User: The target is a nitroreductase domain-containing protein from the Rhizobium/Agrobacterium group.

Target sequence: MLKSVVSAGALHPTKCVIIGQRHSPIAYNDTCDEFLSVRVRDIASIDAFLAICHSVLPEADGDWLALIVDIRDLSTVYSNCASLLWRDAGAIIQAMALVAESHNMAFCPLGILGQEIVSALLPNTHYYVPVGVAALGLEKR

Starting nanobody, numbered sequentially: QVQLVESGGGLVQAGGSLRLSCAASGSISSINRRGWYRQAPGKQRELVAAIYADGGANYADSVKGRFTLSRDNAKNTVYLQMNSLKPEDTAVYYCNVGYPPRYWGQGTQVTVSS

A model of the two together, with the target as the first chain:
Amino acid sequence: MLKSVVSAGALHPTKCVIIGQRHSPIAYNDTCDEFLSVRVRDIASIDAFLAICHSVLPEADGDWLALIVDIRDLSTVYSNCASLLWRDAGAIIQAMALVAESHNMAFCPLGILGQEIVSALLPNTHYYVPVGVAALGLEKR
Amino acid sequence: QVQLVESGGGLVQAGGSLRLSCAASGSISSINRRGWYRQAPGKQRELVAAIYADGGANYADSVKGRFTLSRDNAKNTVYLQMNSLKPEDTAVYYCNVGYPPRYWGQGTQVTVSS
């Protein structure tokens, strides 16, 4: 079910990372259709990411999904307007929400972009644009 | 049941060493972030050190170079090696699991005499 939600939003150049309490961060690799473990490079940044997410949803105890664009791939997809990046992020989030609903999974987009997760996980942070965060969990009551 | 069992506190002379341990059991043993916090009398609880299961550790500036956090994932136990202790390190030390910090041990007193 998680793979179905993530693969629905795996539109190049947008990448998805899942952050949870009971696993290391994982990234979806759309080339191999697999999850890959991601090392935490900076604990202060991942704690800041989690603090912001929990400030928006204090009682959430599931996973956090973060969408990130590598700007080095941007010109190969968006030939005329970089602002289409954010329009497409919104469409991706909506597609993920529909798939999560079909699997009875809780899915809640947050009003934050997620810069702190870029700092926590990625080198050379200036190559990456955070484009959205959602809470993902088991079915709500 | 959530259980965190802390040990290793005590009284020590300045310049000495202590090793704290914290074993997690039950449903929280699979949570990958472990932390040590401390609270001196009249002060707020502050982060001392934290570690993720992948081995990355972070330390408060006041303890860098003196304290080392390590973990034994097979025993679900974390260790805080505290060297070159100062009277300013006197506090109750609390083990924590996860973020936000909801799962706490009972605390262990560390007292450093001058």

Expert: All structures and outcomes here are computed, and none has been checked by experiment.

User: What's the likely effect of N32H, Y52I and G98H together?

Expert: Likely a large loss in binding. The binder's Asn32 in CDR1 hydrogen-bonds to the backbone of target Gln21 and His23, its Tyr52 in CDR2 rests against target Ile43 and Ile46, and its Gly98 in CDR3 grazes Gln21. The mutant has no reliable placement, so the cause is unclear.

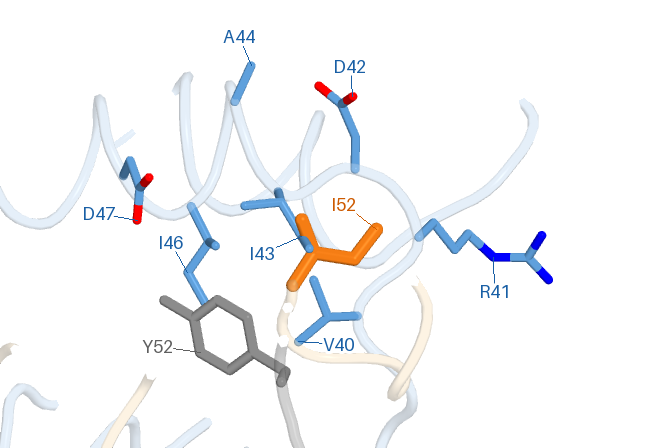
Y52I near target Ile43 and Ile46, with the old side chain gray, the new one orange and target residues blue. Here and below, any dashes link polar atoms that lie close in one sampled model; a bond that most other predictions lack is treated as absent in the text.

User: Would A50G make a stronger or a weaker candidate?

Expert: Neither; predicted binding is about the same. Alanine and glycine at this CDR2 position both just brush target Ile43, so the methyl group probably contributes little. The starting design remains the running best.

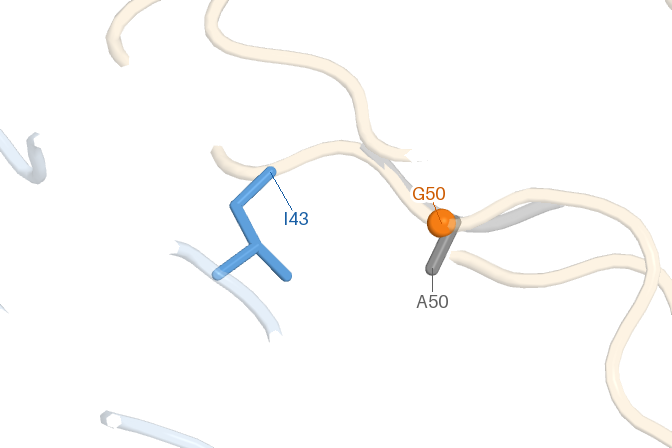
A50G beside target Ile43.

User: Do R33G, Y52R and G56A improve affinity?

Expert: No, predicted affinity drops sharply, and the pose becomes uncertain. Binder Gly56 has no steady contact to lose. However, removing binder Arg33 sacrifices a salt bridge to target Asp47, and Y52R puts a charge beside the target's isoleucines. Either could hurt.

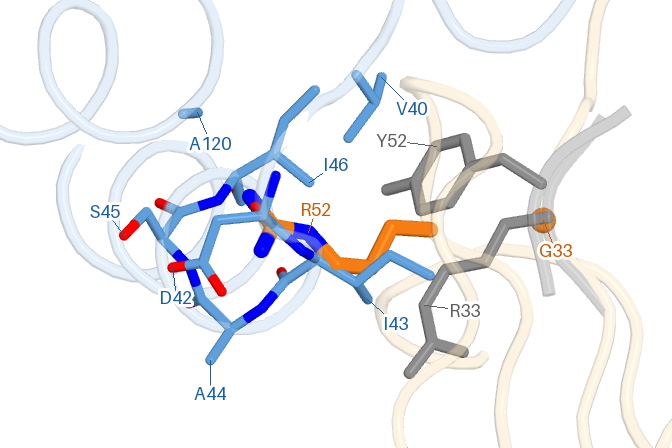
Y52R and R33G with target Val40, Ile43 and Ile46.

User: What should I expect from I51F, Y52F and D54Y?

Expert: Likely a loss in binding, with no dependable pose. In CDR2, Ile51 makes no lasting target contact and Asp54 only skims target Ser24. Larger rings might disturb this loop, but their effects can't be separated from removing the binder's Tyr52 hydroxyl.

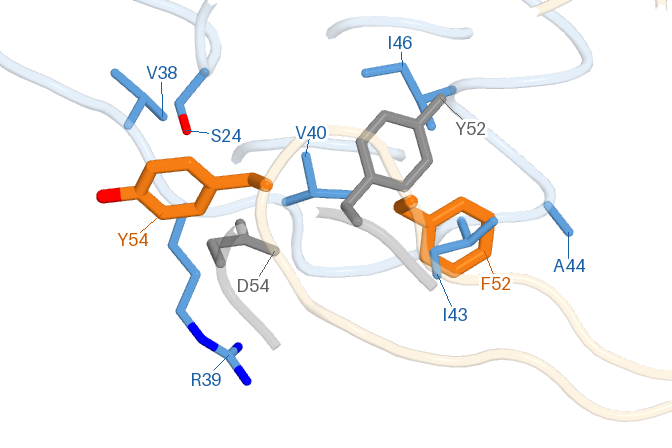
D54Y and Y52F with target Ser24, Val40 and Ile43.

User: Is a mutant with N32Y, A50S and Y52F stronger or weaker?

Expert: Stronger, the predictions suggest, and it becomes the running best. Binder Tyr32 trades asparagine's backbone bonds for contact with target Gln21 and a hydrogen bond to Asp61, plausibly thanks to its longer reach. Binder Phe52 leaves target Ile46 for His23, Ser24 and Pro25 while keeping Ile43, which binder Ser50 only grazes. No mutation can be credited alone.

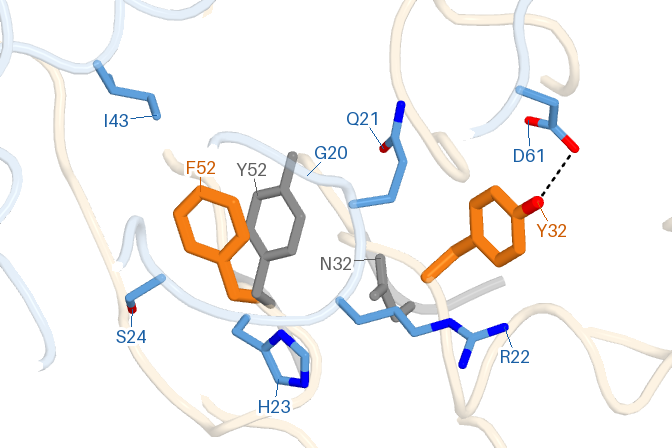
Y52F and N32Y with target Gln21, His23, Ile43 and Asp61.

User: Does affinity rise with Y32K, D54S and G98N?

Expert: No, it is predicted to fall steeply, and no clear pose emerges. The binder gives up the Tyr32 ring against target Gln21 and the Asp54 side chain, which in the running best hydrogen-bonds to target Ser24. Asparagine at binder position 98 may also crowd Gln21.

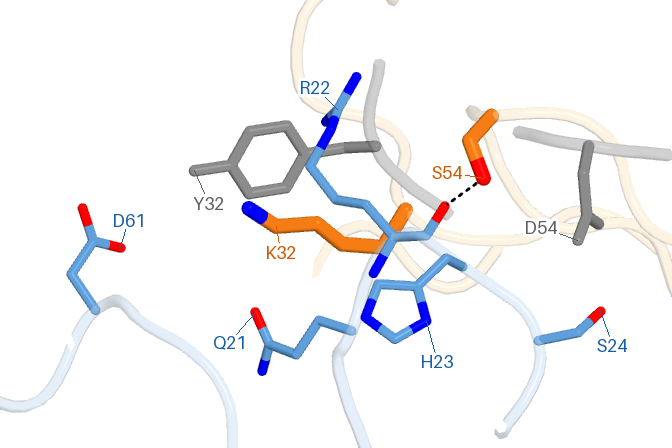
D54S and Y32K with target Gln21, Ser24 and Asp61.

User: What are D54S, N58K and G98S likely to do?

Expert: Likely a large loss in binding. Binder Asp54 and Gly98 are again replaced, and Asn58 in CDR2, which lies against target Val40 and Ile43, becomes charged. Lysine may suit that nonpolar patch poorly, but without a trustworthy pose this is conjecture.

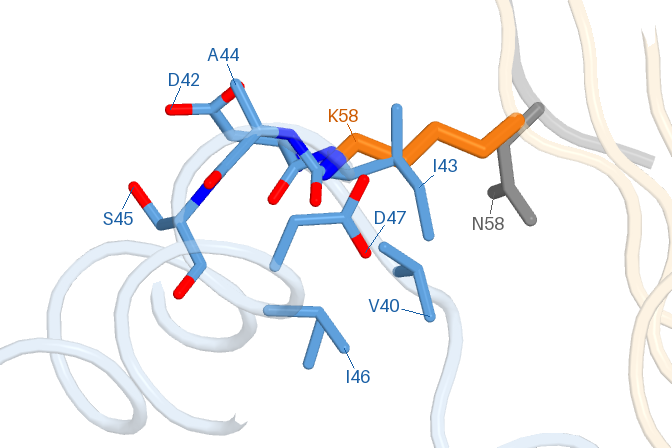
N58K near target Val40 and Ile43.

User: Would R33Y, F52S and Y99R give a stronger or a weaker binder?

Expert: Much weaker, by prediction, with no settled placement. The binder loses Arg33's salt bridge to target Asp47, the Phe52 ring against the target's His23–Pro25 loop, and CDR3's Tyr99 ring against target Asp47, Leu50 and Ala51. Together these losses probably remove too much support.

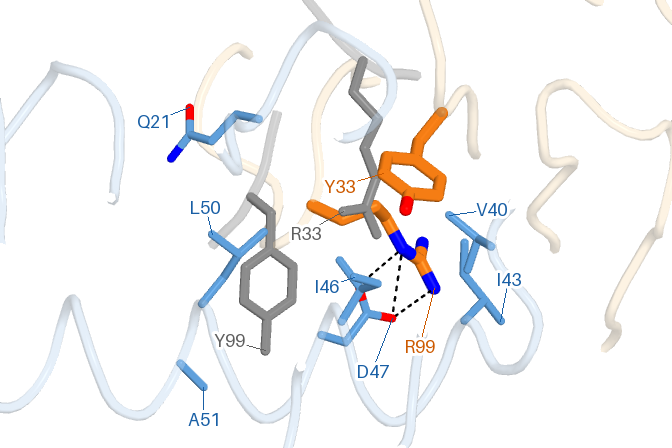
R33Y and Y99R with target Gln21, Asp47, Leu50 and Ala51.

User: Can you tell me whether Y32N, F52Y and N58R improve affinity?

Expert: No, modelled affinity drops. The pose shifts: binder Asn32 recovers its backbone bonds but lacks tyrosine's link to target Asp61, and binder Tyr52 moves toward target Val40 and Ile46. Binder Arg58 forms a salt bridge with target Asp47, while binder Asp54 loses its bond to the target's Ser24 backbone. The new contacts apparently don't repay the losses.

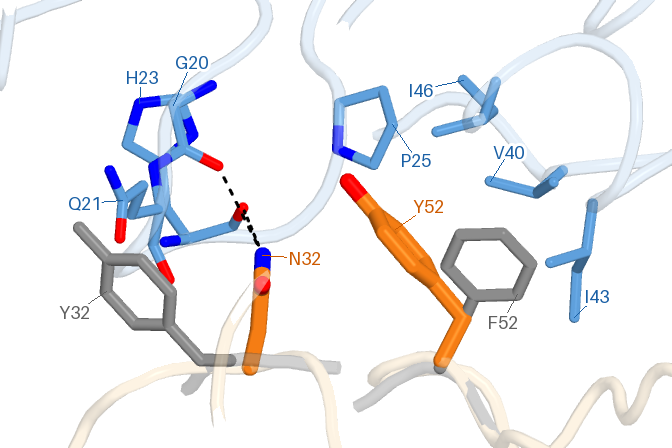
F52Y and Y32N with target Gln21, His23, Val40 and Ile46.

User: What's the likely effect of Y32G, S50A and P100M?

Expert: Likely a heavy loss in binding, with the pose unresolved. Binder Ser50 offers little contact, but Y32G strips away the side chain reaching target Gln21 and Asp61. P100M replaces a rigid CDR3 proline against target His54, possibly loosening that loop.

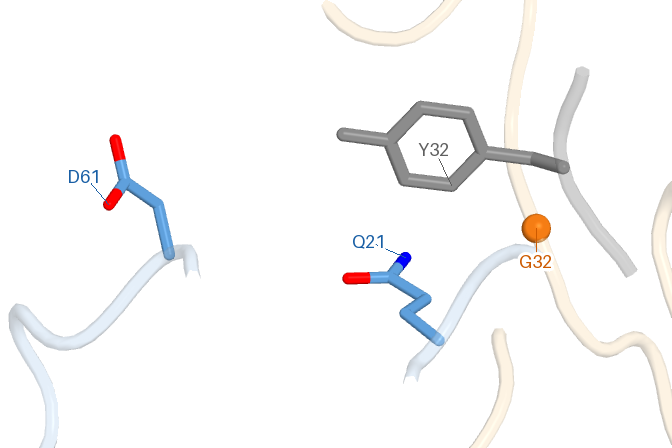
Y32G with target Gln21 and Asp61.

User: Do Y32F, G56M and G98I make the candidate stronger or weaker?

Expert: Weaker, the model suggests, though it can't place the mutant firmly. Phenylalanine cannot donate tyrosine's hydrogen bond to target Asp61, and bulky side chains replace binder glycines next to target Ser24 and Gln21. Lost bonding or crowding could be responsible.

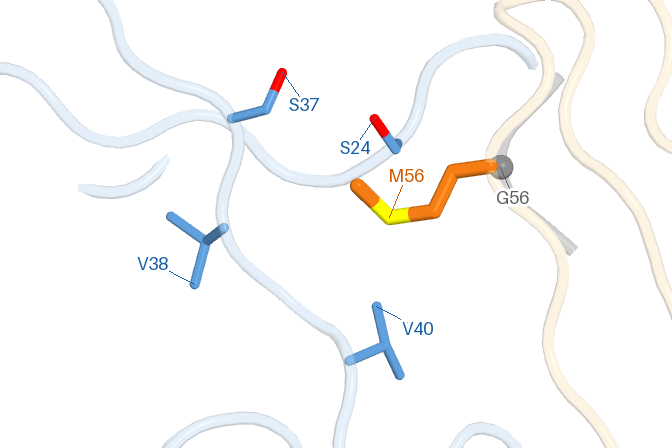
G56M near target Ser24 and Val40.

User: Does F52Y alone improve affinity?

Expert: Yes, predicted affinity improves, making this the running best. Binder Tyr52 keeps contact with target His23, Ser24 and Pro25 but leaves Ile43. Elsewhere, the binder's framework Tyr37 gains a hydrogen bond to target Asp47, and its Tyr99 reaches target His54. The new hydroxyl has no evident partner, so the benefit may come from a subtle reseating.

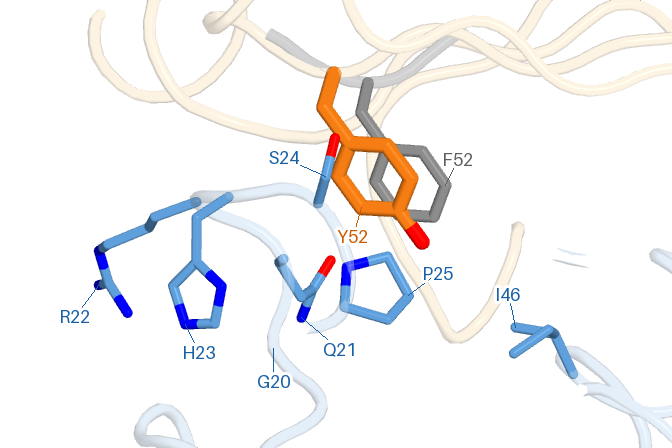
F52Y with target His23, Ser24 and Pro25.

User: What is Y99K likely to do?

Expert: Likely a loss in binding. Binder Tyr99 lies along target Asp47, Leu50, Ala51 and His54, with hydrogen bonds to Gln21 and Asp47. Lysine exchanges all that for a salt bridge to target Asp61, which seems too little for the helix coverage lost.

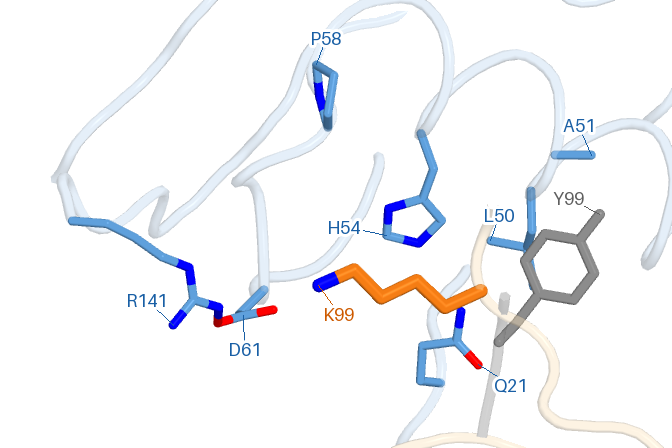
Y99K with target Leu50, Ala51, His54 and Asp61.

User: Would S50A, G56S and Y99K together be stronger or weaker?

Expert: Stronger, according to the predictions, and all three carry into the running best. Binder Ser56 hydrogen-bonds to target Ser24, which glycine only grazed, though binder Asp54 loses its bond to that residue's backbone. Besides bridging to target Asp61, binder Lys99 now touches His54 and bonds to the Pro58 backbone. Binder Ala50 has no steady contact. Since Y99K alone loses, its value appears to depend on one or both companions.

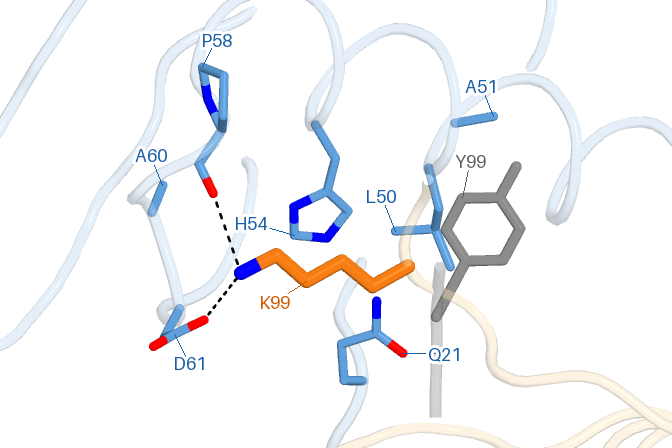
Y99K with target His54, Pro58 and Asp61.

User: Does G98E raise affinity?

Expert: No, computed affinity drops severely, and the pose is no longer reliable. Binder Gly98 now hydrogen-bonds through its backbone to target Gln21. Glutamate may not fit there, or may be repelled by target Asp47. Every mutant replacing this glycine fares worse, which hints at a lack of room.

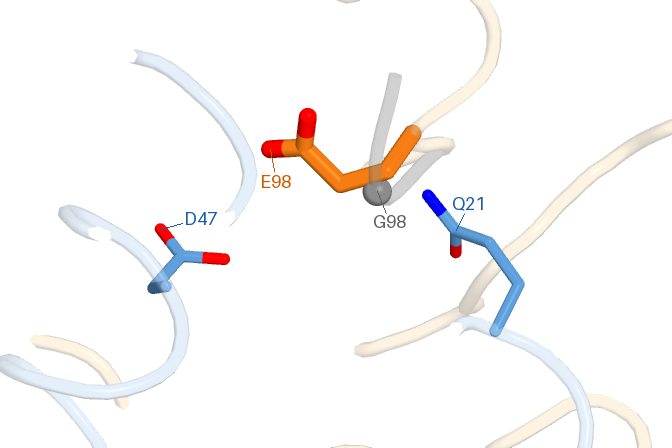
G98E with target Gln21 and Asp47.

User: What's the likely effect of Y32P, A53D and D54Y?

Expert: Likely a large loss in binding, with no convincing pose. Binder Ala53 and Asp54 pair backbone to backbone with target Gln21 and Arg22, and new side chains could upset that fit. Proline also removes binder Tyr32's bond to target Asp61. Their separate effects are unknown.

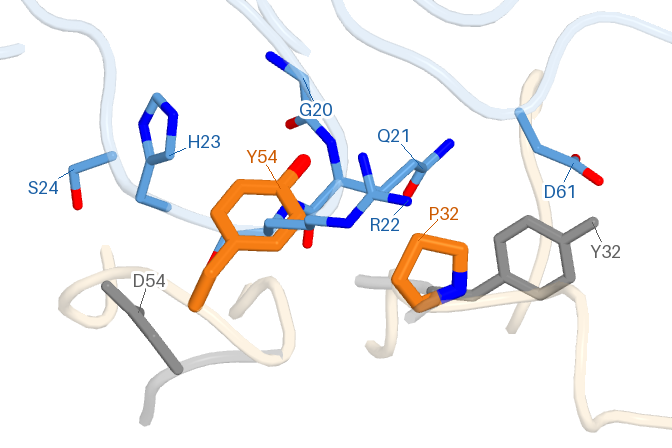
D54Y and Y32P with target Gln21, Arg22, His23 and Asp61.

User: Which design is best overall, and what does this target want?

Expert: The best differs from the start by N32Y, G56S and Y99K, and is predicted to bind far better, in a well-defined pose.

Final sequence: QVQLVESGGGLVQAGGSLRLSCAASGSISSIYRRGWYRQAPGKQRELVAAIYADGSANYADSVKGRFTLSRDNAKNTVYLQMNSLKPEDTAVYYCNVGKPPRYWGQGTQVTVSS

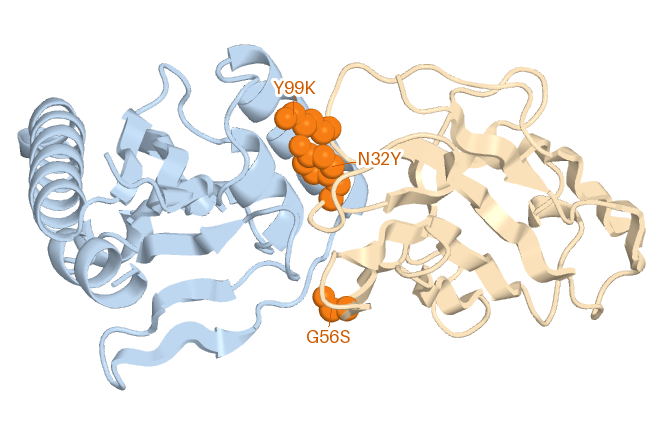
The final complex, with the target pale blue, the binder pale orange and side chains that differ from the start as orange spheres.

The predictions favor gripping the target's Gln21–Ser24 loop with the binder's Tyr52 ring, the backbone of Ala53, Asp54 and Gly98, and a small hydrogen-bonding serine at 56. They also favor donors and positive charges facing the target's acids: binder Arg33, Tyr37 and Arg102 at Asp47, and binder Tyr32 and Lys99 at Asp61. Binder Leu47 and Asn58 cover target Ile43, and binder Pro100 meets target Ala51 and His54.

The clearest things to avoid are glutamate at binder position 98 and lysine at 99 without its companion mutations. Replacing the binder's Tyr32, Arg33 or Asp54, or removing its ring at 52, also looks unfavorable, though that evidence comes only from combined mutations.